# Reading a minibinder interface on a LexA family protein

The surface this binder covers is a patch of strands and loops on a LexA family protein from Alteromonas, with hydrophobic and charged side chains lying close together. The binder, a 65-residue miniprotein, meets it with two helices.

Target sequence: MLKVLKLKIQAGIVGFESPASGYVEQSINLDSLLIDKPAATFIGLAQGNSMVGDGIFDGDLLIISRSEPIKDNAVVVCAVGGEFVCKRLDMRNRRLLSSSPDYPPYQISDADDFTIEGTVIRSVRLFKPLNIQ

Starting binder: NKEKKRRLFKFIMKQQKNKAKRFSREEYEEAKENLLEQAKEYAEDEEDYQEFLSLIDEFKEAYEN

Computed backbone of the complex, before any changes:
């Protein structure tokens, strides 16, 4: 059972007083909140800082859909040369982009062993690290 | 424009065909549904739409074979 706030939590310097509502107790799983189609979804751990401009930081959980439509400017997980990388898709120019100045664009060629494995639909910031093996 | 949209849809189809044999049935059905919707979005005329449907048929055959 999770305690869920009915009210929005303000994060800005301009506060809005919430109505006097308490927590509600609900039978809810985080996978139900975060995952639309579990059979078409997998979880990754972000490593490195190449995507900080998209709000993805080292150690974040990534929720990746295999069935989400492939769209221009989406954040995707790709298999390139046997490695999984998280990039922003520039379909118009056939490039994979980082959102950090230290990482150059990757040009996609027809000869590359390149596959978009899925679209990052959500990320979860872990201020307290998970103990995952 | 028409040529840009054709190029983008064909890129999408190439990526989906690359994964076709690795889809579960549920993933395939969802991907096919999304591709049919994208075909309508990207086609500028009936000629494009029929070509895009034929590409989706190729994706189906790649999944099934």
């Amino acid at each position: 059972m999770l305690k869920v706030l009915k009210l929005k939590i303000q994060a800005g310097i301009v506060g809005f007083e919430s109505p006097a509502s308490g927590y509600v107790e609900q039978s809810i799983n985080l996978d139900s909140l975060l995952i639309d189609k579990p059979a078409a979804t997998f979880i990754g751990l972000a490593q490195g800082n190449s995507m900080v401009g998209d709000g993805i930081f080292d150690g974040d959980l990534l929720i990746i859909s295999r069935s989400e439509p492939i769209k221009d400017n989406a954040v995707v997980v790709c298999a390139v040369g046997g490695e999984f990388v998280c990039k922003r898709l520039d379909m118009r120019n056939r490039r994979l982009l980082s959102s950090s100045p230290d990482y150059p664009p990757y040009q996609i060629s027809d000869a590359d062993d390149f596959t978009i494995e899925g679209t990052v639909i959500r990320s979860v910031r872990l201020f307290k690290p998970l103990n995952i093996q | 424009n028409k040529e840009k949209k054709r190029r983008l849809f064909k890129f999408i189809m190439k990526q989906q065909k690359n994964k076709a044999k690795r889809f579960s049935r549920e993933e395939y059905e969802e991907a096919k549904e999304n591709l049919l919707e994208q075909a309508k979005e990207y086609a500028e005329d009936e000629e494009d739409y029929q070509e895009f449907l034929s590409l989706i048929d190729e994706f189906k055959e790649a999944y099934e074979n």

Every structure and outcome here comes from prediction, and nothing about binding has been measured.

In the starting model, binder helix 1 runs across target M91, I70 and the stretch from F114 to E117. Helix 2 lies beside target K37, A40 and the loop from R66 to I70. All changes are made in the binder, and each mutant is built from and compared with the reference, the best design so far.

## 1. E30W

Problem: What happens when E30, on helix 2, becomes tryptophan?

Solution: Predicted affinity increases, and E30W enters the reference. The glutamate packs against target K37 and S67 and forms a salt bridge with K37. Tryptophan gives up the bridge but keeps the packing and reaches target A40, while binder Q16 settles against target I70. Broad coverage by a ring seems to be worth more here than the charge pair.

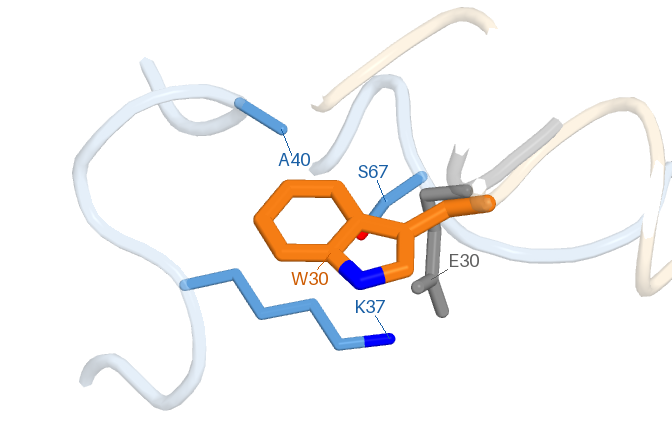
E30W beside target K37, A40 and S67, with the old side chain gray, the new one orange and target residues blue. Each close-up shows one of several predicted models, with close polar atoms joined by dashes; only those that persist from model to model count as bonds in the text.

## 2. I12L and Q15W

Problem: How does the binder respond to I12L and Q15W together on helix 1?

Solution: The modelled interface deteriorates sharply. In the reference, I12 rests on target I70 and M91, while Q15 lies against target I70, F114 and I116 and hydrogen-bonds to the I116 backbone. The mutant cannot be placed reliably. Tryptophan may be too bulky, or leucine the wrong shape, but their effects cannot be separated.

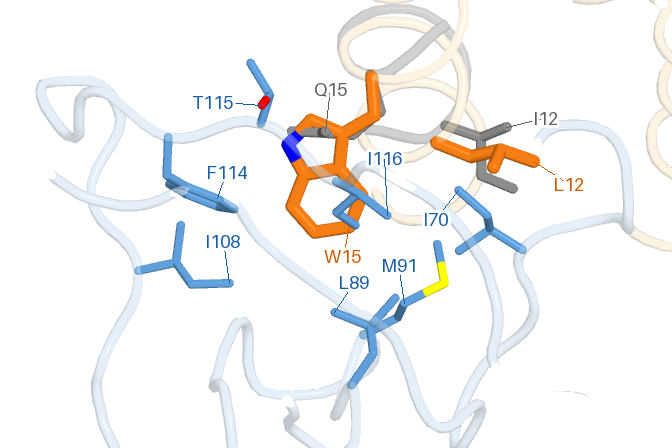
I12L and Q15W near target I70, M91, F114 and I116.

## 3. K4I

Problem: What does isoleucine do in place of K4, early in helix 1?

Solution: The change is predicted to be tolerated, without gain, so the reference keeps K4. The lysine sits near the like charge of target R92. Isoleucine removes that pairing but makes no lasting contact, although binder L8 now meets R92. Any repulsion at this edge probably costs little.

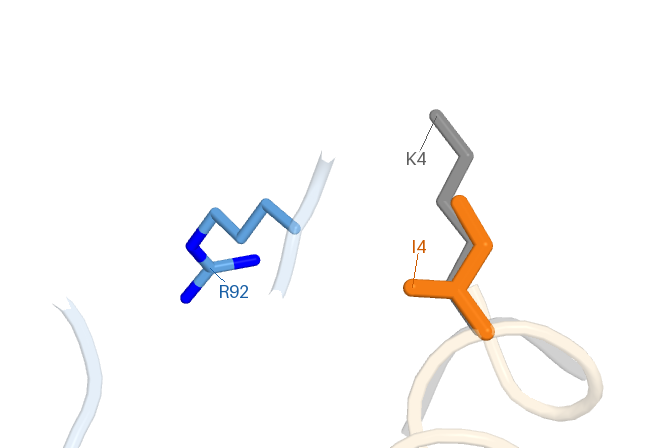
K4I beside target R92.

## 4. N34A

Problem: What follows from trimming N34, on helix 2, to alanine?

Solution: The modelled interaction gets weaker. Asparagine hydrogen-bonds to the backbone of target S67 and packs against P69, whereas alanine keeps only the packing. Binder Q15 also leaves target I70, though K19 gains contact with target E117. The amide probably helps fasten helix 2 to this loop.

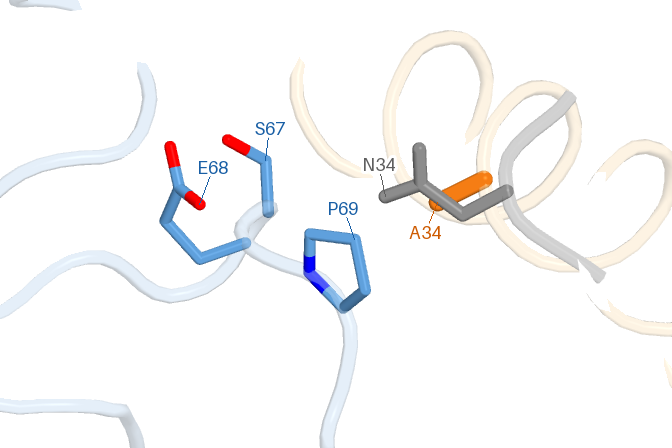
N34A beside target S67, E68 and P69.

## 5. L8M

Problem: How does methionine compare with L8 on helix 1?

Solution: L8M is predicted to improve binding and joins E30W in the reference. Leucine packs against target M91, while methionine also reaches target D72 and R92. Binder K4 now rests on R92 as well. The longer, more flexible side chain appears to fill space that branched leucine leaves open.

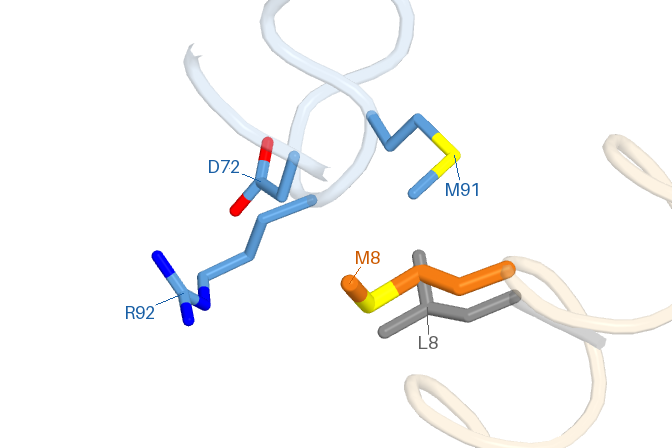
L8M among target D72, M91 and R92.

## 6. E27P

Problem: What is the effect of proline in place of E27 on helix 2?

Solution: Predicted affinity decreases steeply. The glutamate lies against target R66 and forms a salt bridge with it, but the mutant has no dependable binding pose. Proline removes the charge and can also distort a helix, and either could contribute.

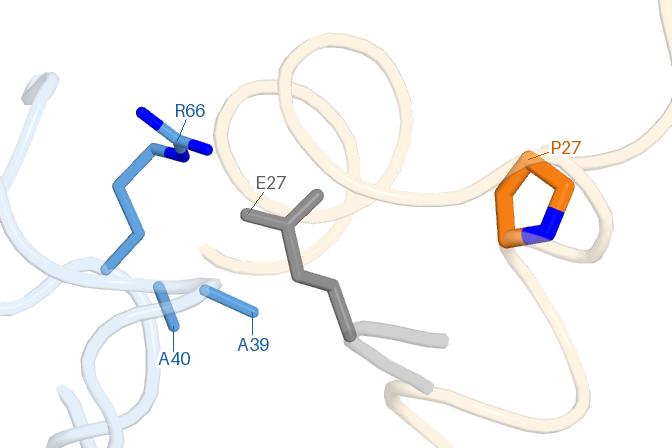
E27P, laid onto the reference pose, near target A39, A40 and R66.

## 7. E27D

Problem: What if the same position takes aspartate?

Solution: This change is predicted to be very damaging. D27 packs against target A40 and loses both the packing and the salt bridge with R66. Binder W30 comes off A40, while K19 finds a hydrogen bond to the target R66 backbone. Aspartate keeps the charge but is one carbon shorter, which suggests that the placement of the acid matters.

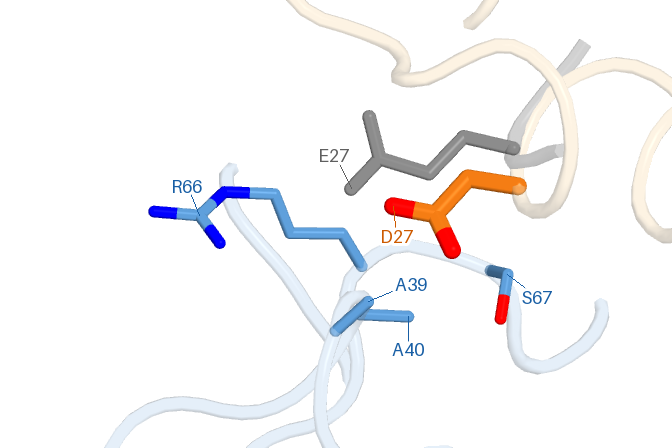
E27D near target A40, R66 and S67.

## 8. I12F

Problem: What does phenylalanine do in place of I12 on helix 1?

Solution: The modelled interaction gets much weaker. Isoleucine sits against target I70 and M91, whereas the mutant finds no convincing position on the target. Both side chains are hydrophobic, so shape is the likely issue. A close fit to isoleucine would also be consistent with mutant 2.

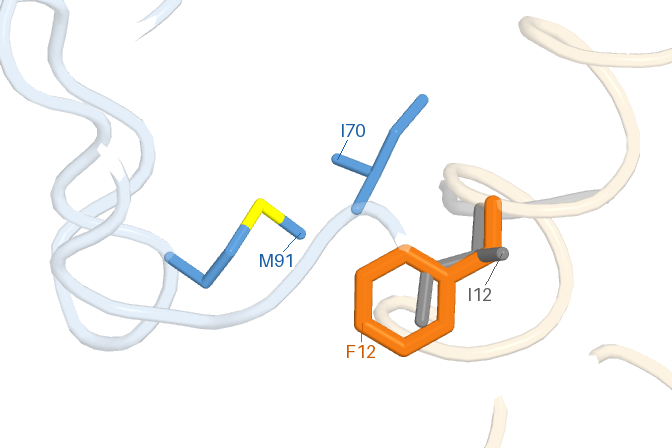
I12F beside target I70 and M91.

## 9. Y42T

Problem: How does the design fare with threonine replacing Y42 on helix 2?

Solution: Y42T is predicted to impair binding severely. Tyrosine only grazes target M91, and threonine makes no consistent contact. Elsewhere, binder M8 leaves target R92 and binder K14 loses its hydrogen bond to the target D110 backbone, while binder R22 gains a backbone hydrogen bond to target R66. So faint a direct contact hardly explains the loss, and the ring may instead support the binder's helices.

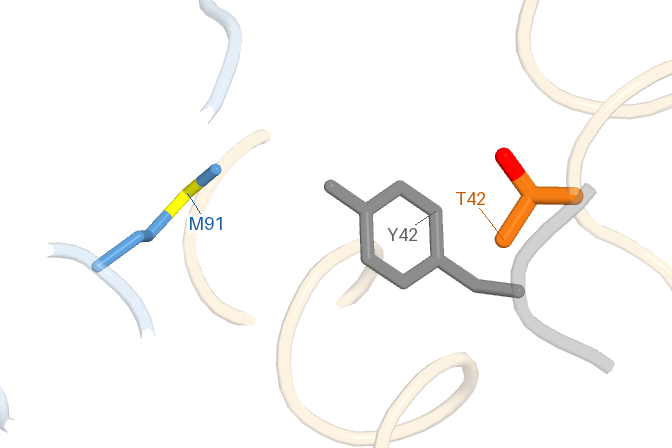
Y42T near target M91.

## 10. F11L

Problem: What happens when F11, on helix 1, becomes leucine?

Solution: Predicted affinity is essentially unchanged, and F11 stays. The ring nestles among target L89, M91, I108, F114 and I116, while leucine retains only M91. The contacts do not explain why giving up so much packing costs so little.

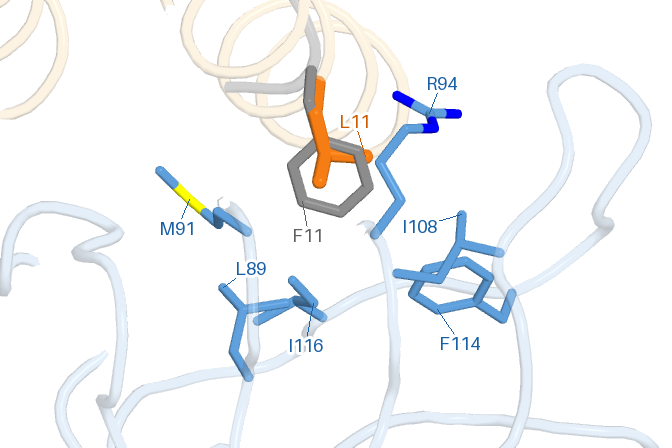
F11L among target L89, M91, I108, F114 and I116.

## 11. K19Q and E27D

Problem: What comes of pairing K19Q on helix 1 with E27D on helix 2?

Solution: The modelled interface deteriorates greatly. In the reference, K19 packs against target T115 and I116 and hydrogen-bonds to the I116 backbone, while E27 pairs with target R66. The mutant's placement is too uncertain to read new contacts. E27D alone is already predicted to be very damaging, so the effect of K19Q remains unknown.

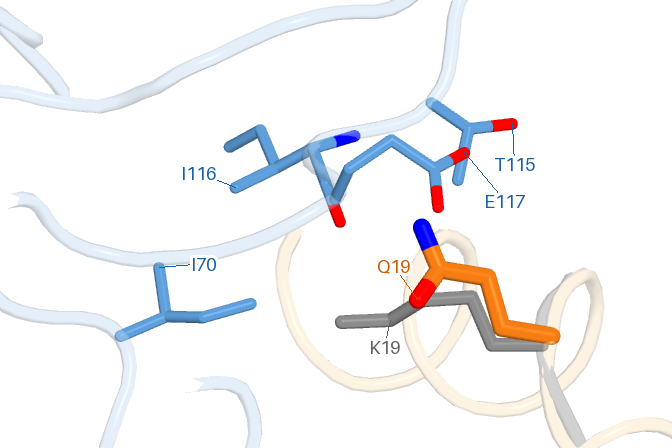
K19Q, with the mutant laid onto the reference pose, near target T115, I116 and E117.

## 12. N18D

Problem: What does a negative charge do at N18 on helix 1?

Solution: The modelled interaction stays about as strong, and N18 is kept. Asparagine just brushes target F114 and T115, and aspartate holds no contact. Binder K14 loses its hydrogen bond to the target D110 backbone. Position 18 appears to be peripheral.

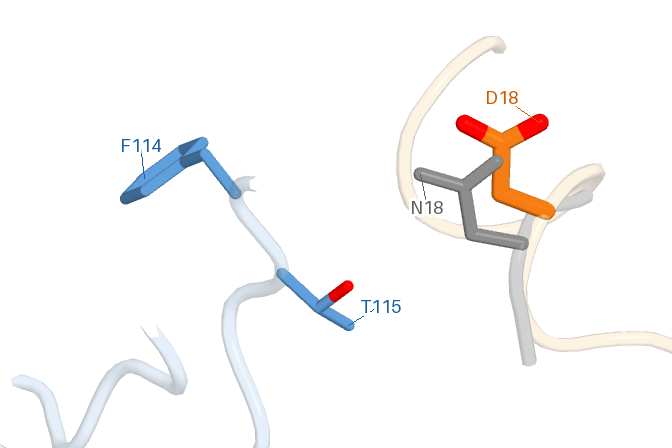
N18D near target F114 and T115.

## 13. K14R

Problem: How does arginine compare with K14 on helix 1?

Solution: Predicted affinity holds level, leaving the reference as it is. Lysine hydrogen-bonds to the backbone of target D110, whereas arginine lies near the positive target R94. Together with mutant 12, this suggests that the bond to D110 contributes little.

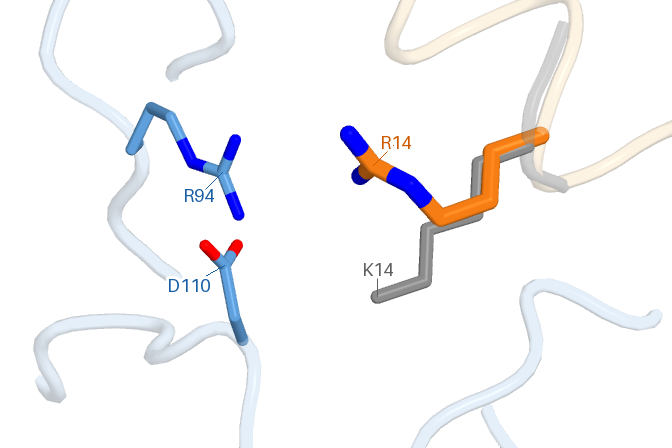
K14R near target R94 and D110.

## 14. K4I and E26R

Problem: What results from combining K4I on helix 1 with E26R on helix 2?

Solution: The pair is predicted to be advantageous, and both changes are carried forward. I4 packs against target R92, as K4 does in the reference, and R26 skims target A39, as E26 does. These contacts offer no clear explanation. K4I is neutral in mutant 3, but that design lacks M8 and E26R is never tried alone, so neither change can claim the gain.

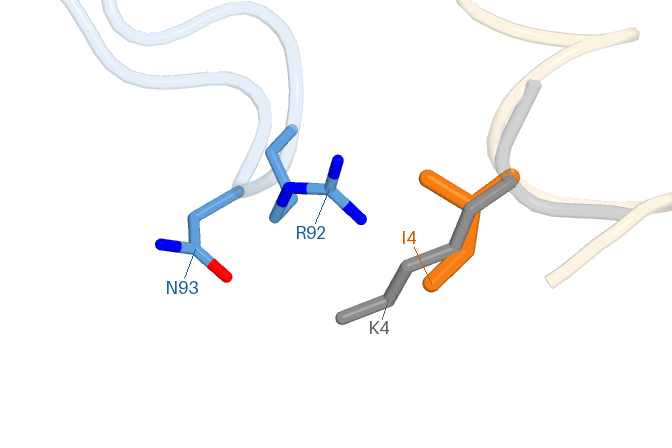
K4I beside target R92 and N93.

## 15. Y42R

Problem: What happens when Y42 becomes arginine?

Solution: Predicted affinity decreases markedly. Tyrosine lightly touches target M91, and arginine lightly touches I70 and M91. Binder Q15 loses its packing on target I70, and binder Q38 its hydrogen bond to the I70 backbone. As with threonine, the effects spread beyond the changed position, again suggesting that the aromatic ring steadies its neighbours.

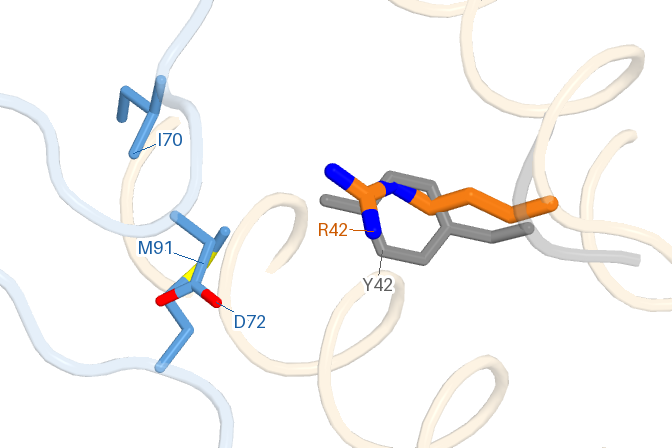
Y42R near target I70, D72 and M91.

## 16. Q16Y and E27A

Problem: How do Q16Y on helix 1 and E27A on helix 2 act together?

Solution: They are predicted to impair binding heavily. In the reference, Q16 has only a glancing contact with target I70, while E27 packs against target A40 and bridges to R66. No trustworthy pose emerges for the mutant. Losing the acid is a plausible cause, given the other changes at position 27, but the bulky tyrosine may contribute too.

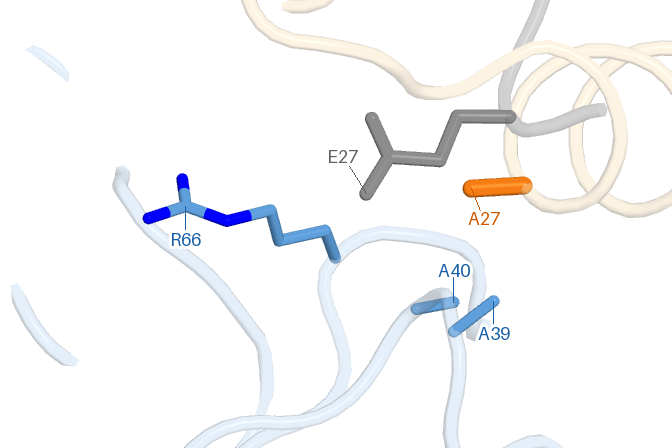
E27A near target A39, A40 and R66.

## 17. R7Q and E27D

Problem: What is the effect of R7Q on helix 1 alongside E27D?

Solution: The modelled interaction gets weaker. R7 hydrogen-bonds to the backbone of target R92 and lies along R94 despite their like charges, while glutamine maintains neither contact. D27 keeps the salt bridge to target R66 this time but loses A40. Binder Q15 also gives up its packing on target T115 and its hydrogen bond to the F114 backbone. Aspartate can therefore reach R66, though perhaps in a less favorable arrangement, and the loss cannot be assigned to either change.

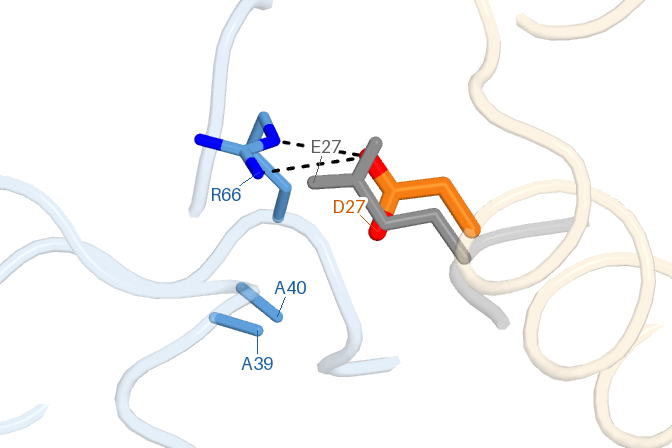
E27D near target A39, A40 and R66.

## 18. E27G

Problem: What happens when glycine replaces E27?

Solution: The modelled interface deteriorates. The salt bridge to target R66 disappears, and glycine barely reaches target A40 and S67. Binder Q15 loses contact with target I70 and its bond to the F114 backbone. Binder K19, R22 and S24 gain contacts with target E117, R66 and A39 respectively, which may cushion the loss. Glutamate's combination of length and charge still seems to suit this site best.

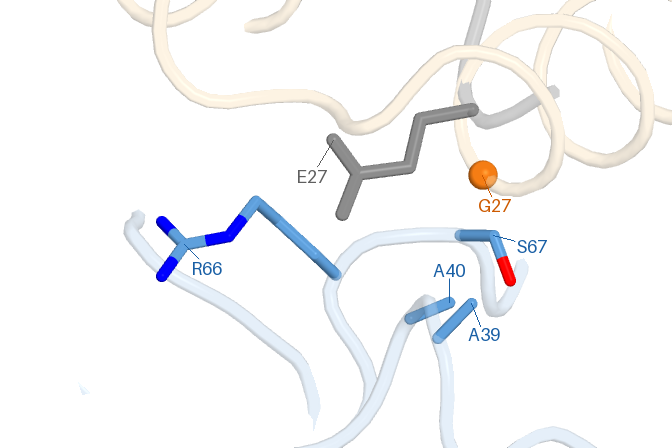
E27G near target A39, A40, R66 and S67.

## What this target wants from a binder

The best design is mutant 14, which carries K4I, L8M, E26R and E30W. Its predicted binding is far better than that of the starting binder, and its interface is modelled with confidence.

Final binder: NKEIKRRMFKFIMKQQKNKAKRFSRREYEWAKENLLEQAKEYAEDEEDYQEFLSLIDEFKEAYEN

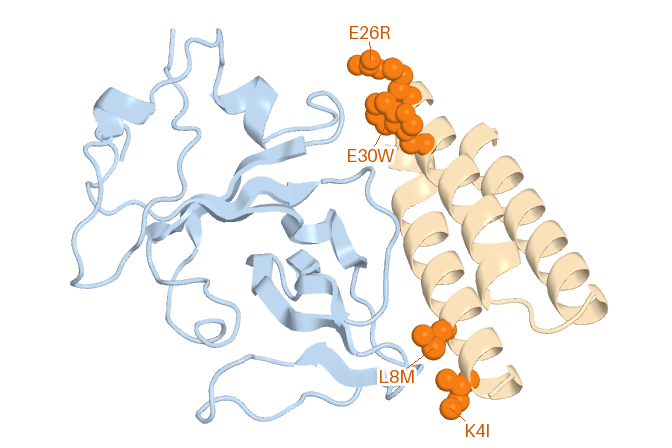
The final complex, with the target pale blue, the binder pale orange and side chains that differ from the start shown as orange spheres.

On helix 1, the predictions favor a long, flexible methionine at position 8 across target D72, M91 and R92, and isoleucine at 12 against target I70 and M91. F11 fills the hydrophobic patch beside them, though leucine is tolerated. Binder Q15 and K19 bond to the target backbone around I116, and R22 pairs with target E117, but none of these is changed on its own. Positions 14 and 18 accept the changes tried, while I4 and R26 are favored as a pair.

On helix 2, the predictions favor glutamate at 27 facing target R66, a broad tryptophan ring at 30 over target K37, A40 and S67, and asparagine at 34 to bond to the S67 backbone. Tyrosine is preferred at 42 even though it scarcely meets the target.

The changes they disfavor are shortening or removing the acid at 27, putting a bulky ring at 12, stripping the amide from 34, and trading the ring at 42 for a small polar or positively charged side chain.